The target is the flagellar protein FlaC from Thermococci.

Target sequence: MSFDYLKNKFKKKNSQKHIEGSIDDVIFDAQEGEASQANEEKIEELEEKLNNTMAQLSEVENEIPRIKMGIDTLKSQIQEIRGDIDSLDKTIKDVMMLYEVVSEEINPFKDTRGNNPILSEIQELKEAIEELKTEIAQIKADLKLISTRGVDLDSLIYDVLSEGYE

Starting minibinder sequence: GSSERDIIAFKKKLAKLSRAIEKQEELIEKLEKKAKSPKSPKRRRIFEILLELRQEIKKIKARLASSLEEVIEEIEK

Predicted starting complex, target first:
Amino acid sequence: MSFDYLKNKFKKKNSQKHIEGSIDDVIFDAQEGEASQANEEKIEELEEKLNNTMAQLSEVENEIPRIKMGIDTLKSQIQEIRGDIDSLDKTIKDVMMLYEVVSEEINPFKDTRGNNPILSEIQELKEAIEELKTEIAQIKADLKLISTRGVDLDSLIYDVLSEGYE
Amino acid sequence: GSSERDIIAFKKKLAKLSRAIEKQEELIEKLEKKAKSPKSPKRRRIFEILLELRQEIKKIKARLASSLEEVIEEIEK
């Protein structure tokens, strides 16, 4: 459809030149030759655009499976890591309970010090675990956006095909 | 466009994870020294558990970094 539109546009332009060219046969032949060359150059340009569009579509089709496999691998790693984080939460609770039971023997100081190396390390580990949870949530949110764009990629491929062959 | 912005965000997360892994290595070394000089068996056991927790956190961050590198590589192709 767009090819026929462009072809008609060039024919209309050539008709104007044809009117003037009827004065001389050499000029008329040259003008008709130029009109023929302009149409051939336009067709070649359209064919190049079509080939470029087809190459882009093929490249996108090859990328989608690779990106999907990478995302699926990361989702699998995230599930395993969530289990590991739950184990860390349990272990930190267990070590805090152990510390409380034996704190008098391990730390002869009363609670008034506040700078117990074991308690300090436990608190830092709690913070690190919460940082891990935050990082996982951020990556999970990013993967959700990319998964949504995976659906948008199918729409993009359809749109590229539609633009090329309207 | 959108893919380039996602790659930049993932590379930023990867750099942050790399720094966090280096920090965990430093904390592991400090904790190893404390575990080697225990004043009591119970204190040593607690430091051993704390060391194990630090090693698991580092391991998790390294797995995240490796997985992010794979996603970045696939997107950049």

All structures and binding outcomes described here come from computational prediction, and none has been measured.

The first mutant, p.Ile46Lys + p.Arg63Glu + p.Lys77Arg, is predicted to bind far less tightly than the starting design. Binder Ile46 originally lies against target Leu98, Tyr99, Ile106 and Ile118, while binder Arg63 forms salt bridges with target Glu80 and Asp84. Binder Lys77 is peripheral. The mutant cannot be placed reliably on FlaC. A charge in a hydrophobic patch and an acid facing other acids are both plausible causes. The starting design remains the incumbent.

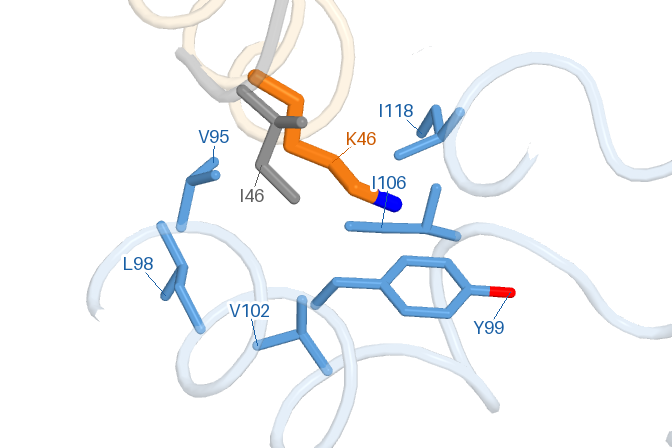
Replacement p.Ile46Lys, overlaid on the earlier pose, with the old side chain in gray, the new in orange, and target residues including Leu98, Tyr99, Ile106 and Ile118 in blue. In every panel, a dashed line is a polar contact in that particular model; the text follows the consensus of the predictions, so the two can differ.

The expectation for p.Arg43Asp + p.Arg54Ala + p.Glu74Phe is that it greatly weakens binding. In the incumbent, binder Arg43 touches target Ile106 and Ile118, binder Arg54 pairs with target Glu121 and Glu124, and binder Glu74 pairs with target Arg66. Removing these salt bridges may explain why no dependable complex emerges, although no single replacement can be blamed. The mutant is discarded.

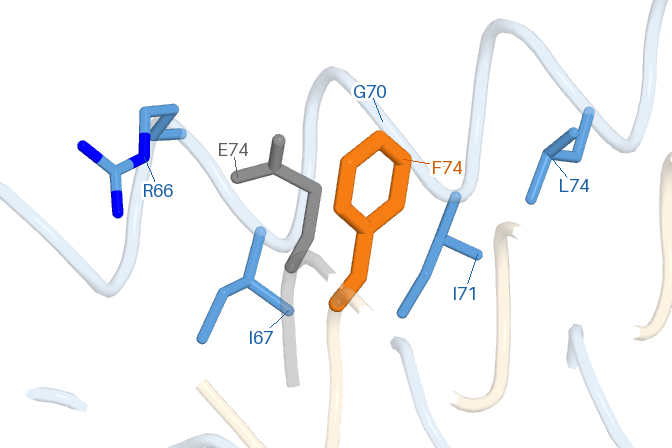
Replacement p.Glu74Phe with target Arg66, Ile67, Gly70, Ile71 and Leu74.

Mutant p.Ile46Trp + p.Ile57Val + p.Arg63Met is annotated as a much worse predicted binder and is also set aside. Its placement is uncertain, so any explanation rests on the old contacts. Tryptophan may be too bulky for the patch around target Tyr99, valine shortens a side chain that reaches target Leu132, and methionine cannot form salt bridges with target Glu80 and Asp84.

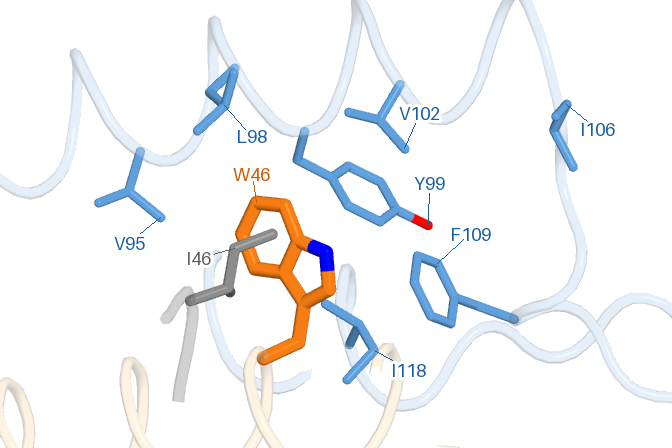
Replacement p.Ile46Trp among target residues including Leu98, Tyr99, Ile106, Phe109 and Ile118.

Put simply, p.Ala9Met + p.Ile46Phe + p.Lys61Thr makes the modelled binder hold FlaC more tightly. Binder Phe46 keeps the isoleucine's partners and adds target Val95 and Val102, suggesting that a phenyl ring fills this hydrophobic patch well. Binder Met9 reaches target Asp142, where alanine had no stable contact. Binder Thr61 still meets target Leu132 but gives up the salt bridge to target Glu135, which now pairs with binder Lys16. The individual contributions are unresolved, and all three replacements pass into the new incumbent.

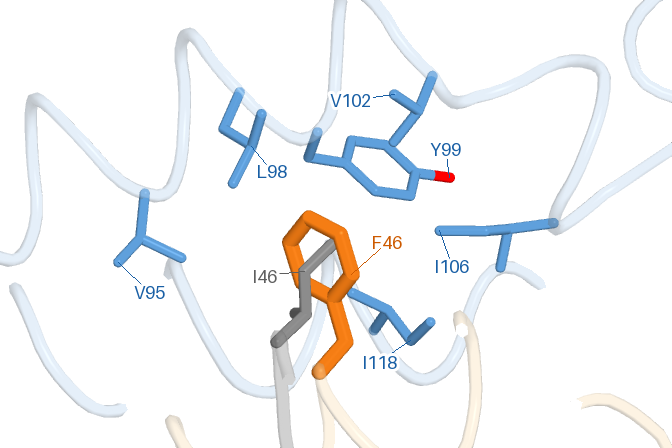
Replacement p.Ile46Phe with target Val95, Leu98, Tyr99, Val102, Ile106 and Ile118.

Replacement p.Asp6Gln probably leaves the binder holding on about as tightly, according to the prediction. Both side chains rest against target Ile146, but glutamine loses the salt bridge to target Arg149. Elsewhere, binder Met9 leaves target Asp142, and binder Lys13 gains a salt bridge to target Glu135, which may compensate. The incumbent keeps its Asp6.

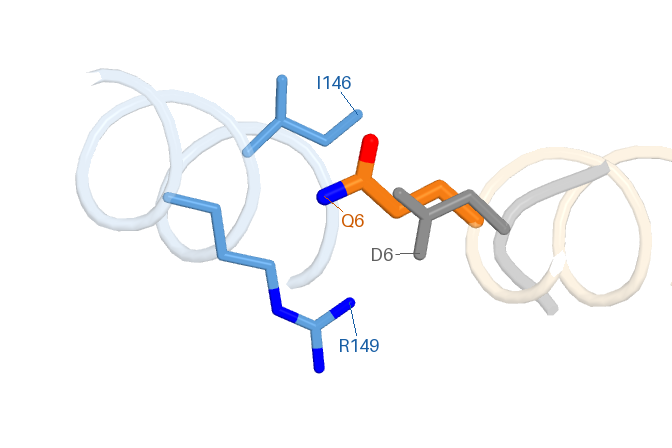
Replacement p.Asp6Gln beside target Ile146 and Arg149.

On its own, p.Arg43Asp is expected to strengthen binding. This residue of the binder's second helix switches its contact from target Ile106 to Ile118. Binder Lys42 and Ile49 regain contact with target Val102 and Val95, respectively, while binder Phe46 loses target Ile106. Aspartate forms no salt bridge with FlaC, so the shorter side chain may simply let its neighbors settle better. The mutant becomes the incumbent. The earlier loss with this replacement therefore probably arose from its companions, although the background also differed.

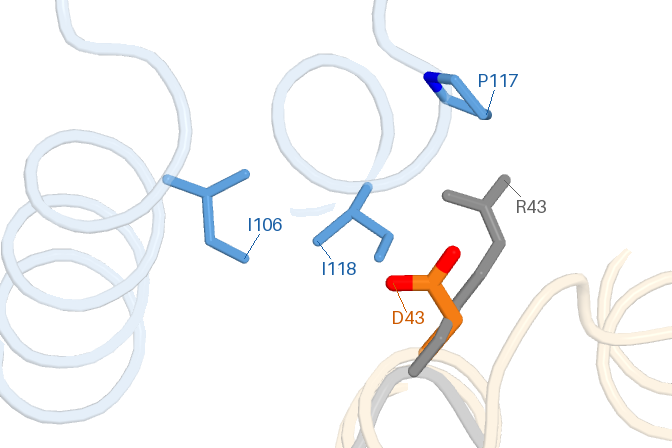
Replacement p.Arg43Asp with target Ile106, Pro117 and Ile118.

The prediction classes p.Glu56Lys as a far worse binder. Binder Glu56 lies against target Leu88, whereas lysine finds no lasting partner. The binder shifts on FlaC, separating its Lys16 from target Glu135 and its Leu53 from target Thr91. Glutamate may help to set the binding orientation, but a contact with leucine does not explain why its charge would matter. The incumbent stands.

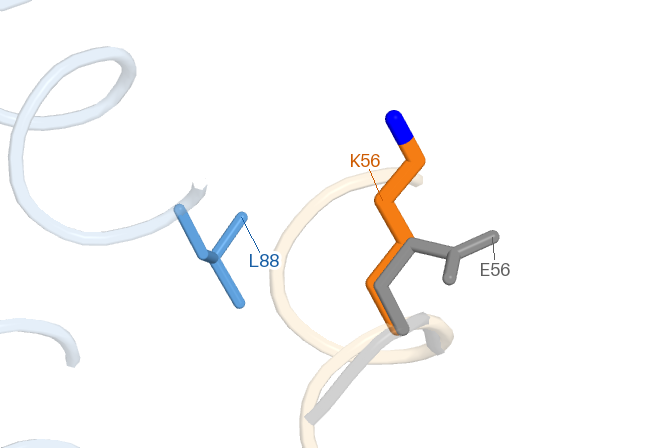
Replacement p.Glu56Lys and target Leu88.

In short, p.Phe10Tyr + p.Leu31Val + p.Glu74Phe makes the computed association much looser. Binder Tyr10 exchanges a hydrophobic contact with target Ile146 for a hydrogen bond to target Asp142. The shorter binder Val31 hardly reaches target Glu121, and binder Phe74 lies over target Gly70 without the former salt bridge to target Arg66. The new contacts apparently fail to repay the lost ones, and none of the replacements is kept.

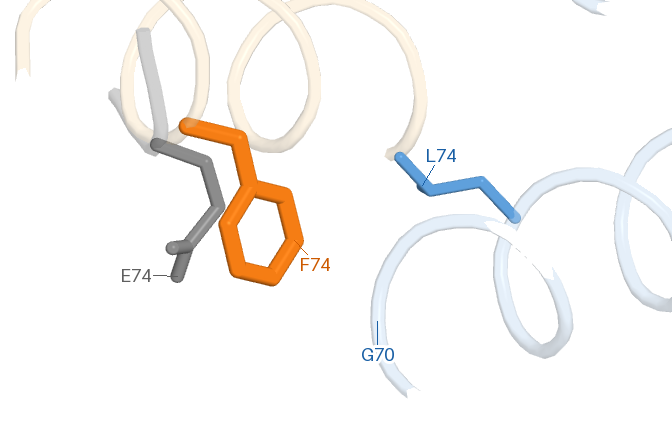
Replacement p.Glu74Phe near target Gly70 and Leu74, with the old binder overlaid on the new pose.

With p.Lys16Arg, the binder is predicted to bind about as tightly as before. Arginine preserves the salt bridge to target Glu135 and trades close packing against that residue for a hydrogen bond to target Gln138. Either positive side chain seems to serve here, and the incumbent retains lysine.

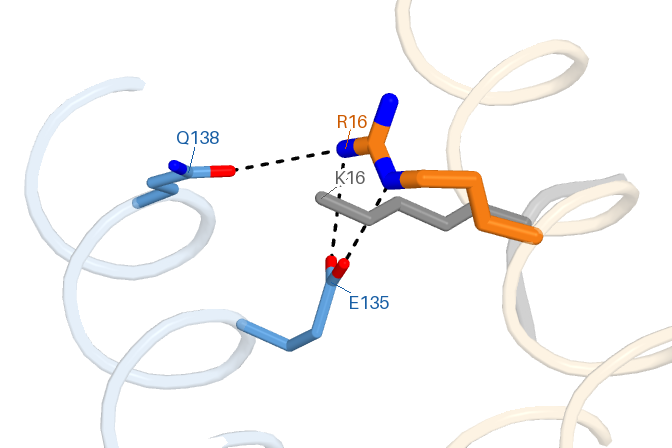
Replacement p.Lys16Arg with target Glu135 and Gln138.

The combination p.Phe10Tyr + p.Lys13Leu + p.Phe47Ile is expected to weaken binding severely. In the incumbent, binder Phe10 meets target Ile146, binder Lys13 pairs with target Asp142, and binder Phe47 covers target Pro117 and Ile118. The mutant has no trustworthy bound arrangement and is dropped. Tyrosine at binder position 10 has now appeared in two large losses, but the missing charge or the smaller side chain at position 47 could equally be responsible.

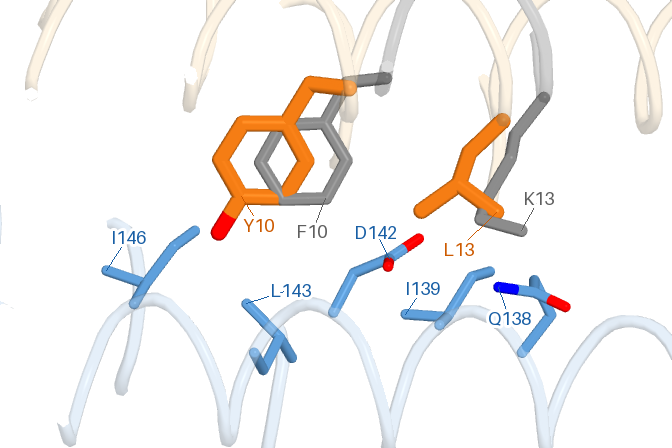
Replacements p.Lys13Leu + p.Phe10Tyr with target Gln138, Ile139, Asp142, Leu143 and Ile146.

Mutant p.Ser2Gln + p.Lys13His + p.Leu64Ala is annotated as a better predicted binder. In place of lysine's salt bridge, binder His13 forms hydrogen bonds with target Glu135 and Asp142 and nestles against target Glu135, Gln138 and Ile139. Binder Ala64 largely withdraws from target Ile81 and Ile139, yet binder Phe10 and Leu68 both gain target Leu74, and binder Leu68 also reaches target Ile139. Binder position 2 stays marginal. The compact polar ring, the space freed by alanine, or both may permit a closer fit. All three replacements enter the incumbent.

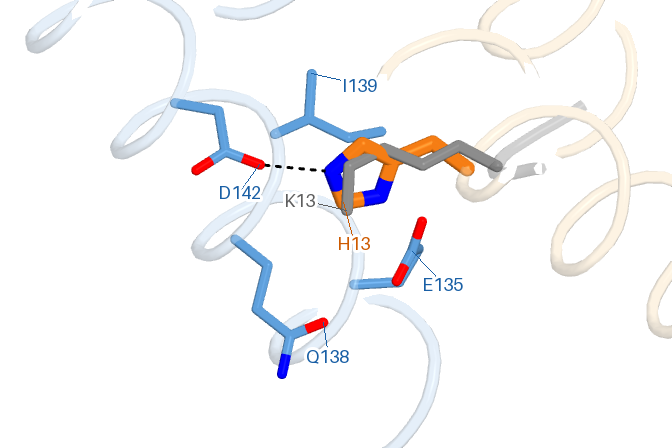
Replacement p.Lys13His with target Glu135, Gln138, Ile139 and Asp142.

Put simply, p.Lys23Arg + p.Leu27Ile + p.Glu52Lys loosens the binder's predicted hold. Binder Arg23 gains a salt bridge to target Glu131, while binder positions 27 and 52 make no persistent contact before or after. However, the bridges from binder Lys16 to target Glu135 and from binder Arg54 to target Glu121 disappear, and binder Leu50 loses target Ile118. The cost thus appears indirect, and the incumbent is unchanged.

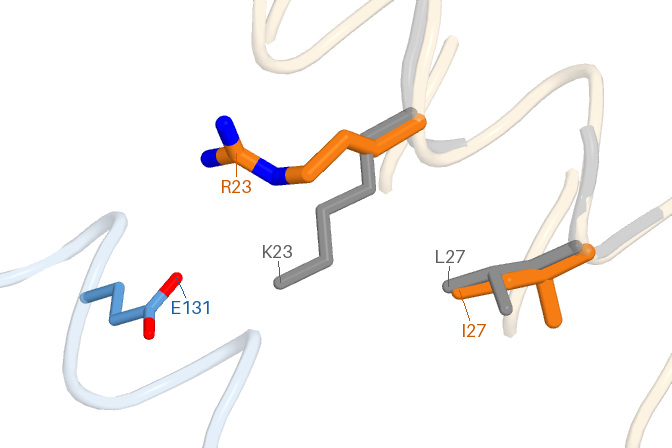
Replacements p.Lys23Arg + p.Leu27Ile and target Glu131.

Replacement p.Leu50Tyr is predicted to leave the binder far less tightly bound. Binder Leu50 sits among target Ile118, Glu121, Ile122 and Leu125. Tyrosine loses target Leu125, and contacts as distant as that of binder Phe10 with target Leu74 also lapse. A large, hydroxyl-bearing ring probably fits this mostly aliphatic site poorly and disturbs the wider interface. Leucine is retained.

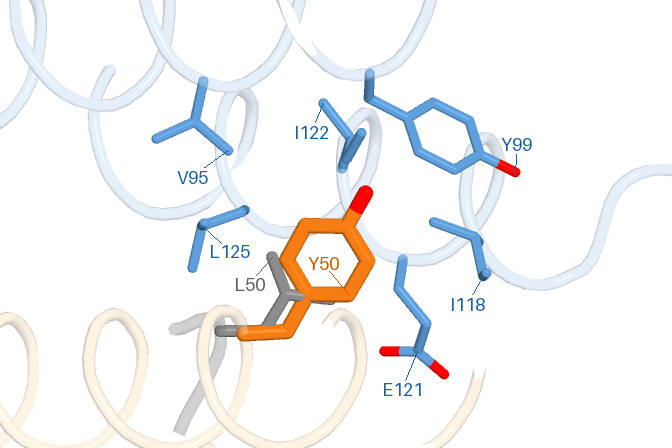
Replacement p.Leu50Tyr among target residues including Ile118, Glu121, Ile122 and Leu125.

The expectation for p.His13Tyr + p.Phe47Tyr + p.Val71Asp is weaker binding. Binder Tyr13 forms hydrogen bonds with target Asp142 and the backbone of target Gln138, but loses the one to target Glu135, from which binder Lys16 also loses its salt bridge. Binder Tyr47 still touches target Ile118. Binder Asp71 sets a charge against target Leu74, presumably a poorer match than valine. A new bridge from binder Lys34 to target Glu121 seems insufficient to compensate, and the incumbent stays.

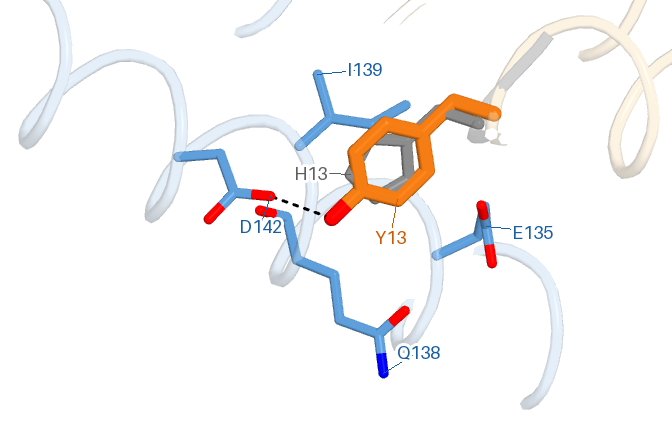
Replacement p.His13Tyr with target Glu135, Gln138, Ile139 and Asp142.

The prediction classes p.Asp6Arg + p.Leu50Gln + p.Ser67Phe as a much worse binder, with no credible placement on FlaC. The old contacts suggest several causes. Binder Arg6 would face the like charge of target Arg149, binder Gln50 would bring a polar amide among target Ile118, Ile122 and Leu125, and binder Phe67 cannot keep serine's hydrogen bond to target Gln77. These replacements are not carried forward.

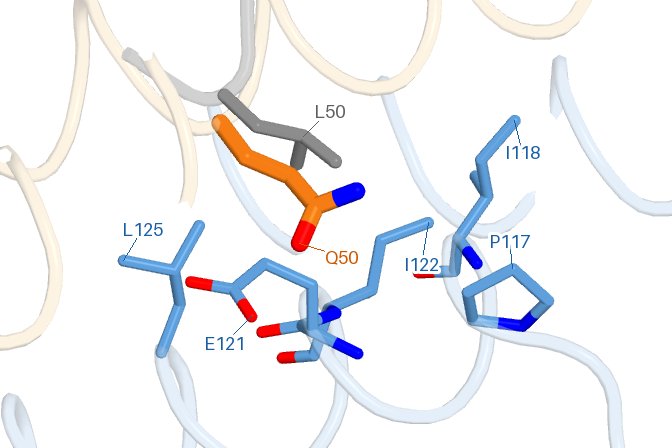
Replacement p.Leu50Gln, overlaid on the earlier pose, with target Pro117, Ile118, Glu121, Ile122 and Leu125.

The best design overall carries p.Ser2Gln + p.Ala9Met + p.Lys13His + p.Arg43Asp + p.Ile46Phe + p.Lys61Thr + p.Leu64Ala. It is predicted to bind far better than the starting design, and its interface is modelled with confidence.

Final sequence: GQSERDIIMFKKHLAKLSRAIEKQEELIEKLEKKAKSPKSPKDRRFFEILLELRQEIKKITARAASSLEEVIEEIEK

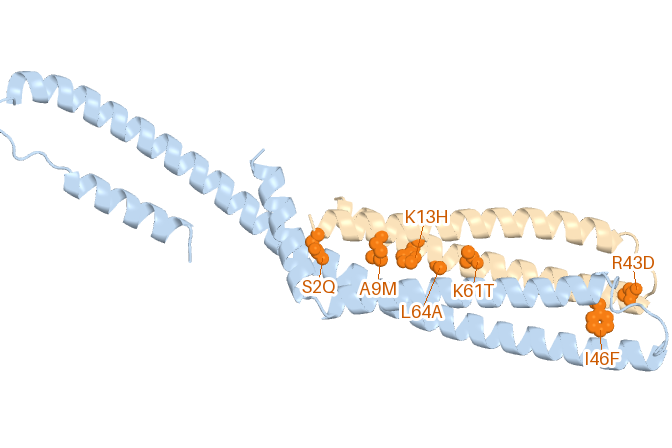
The whole final complex, with FlaC in pale blue, the binder in pale orange and the side chains that differ from the start as orange spheres.

The predictions favor a binder whose second helix lays a hydrophobic stripe along the FlaC helices. Binder Phe46 and Ile49 cover the patch around target Val95 and Tyr99, binder Phe47, Leu50 and Leu53 follow target Ile118 to Leu125, and binder Ile57 and Ile60 reach target Ile129 and Leu132. Binder Leu68 and Val71, joined by Phe10 from the first helix, gather around target Leu74. Size appears to matter: the favored binder has phenylalanine at 46, leucine at 50, a short aspartate at 43 and room for alanine at 64.

Beside this stripe, the predictions favor polar partners for the target's acids: binder His13 between target Glu135 and Asp142, lysine or arginine at binder position 16 for target Glu135, and binder Arg54 and Arg63 for target Glu121 and Asp84, respectively. Single replacements argue most clearly against tyrosine at binder position 50 and lysine at 56. Combined mutants argue more tentatively against lysine or tryptophan at binder position 46, tyrosine at 10, glutamine at 50, aspartate at 71, and removal of the arginines at 54 and 63.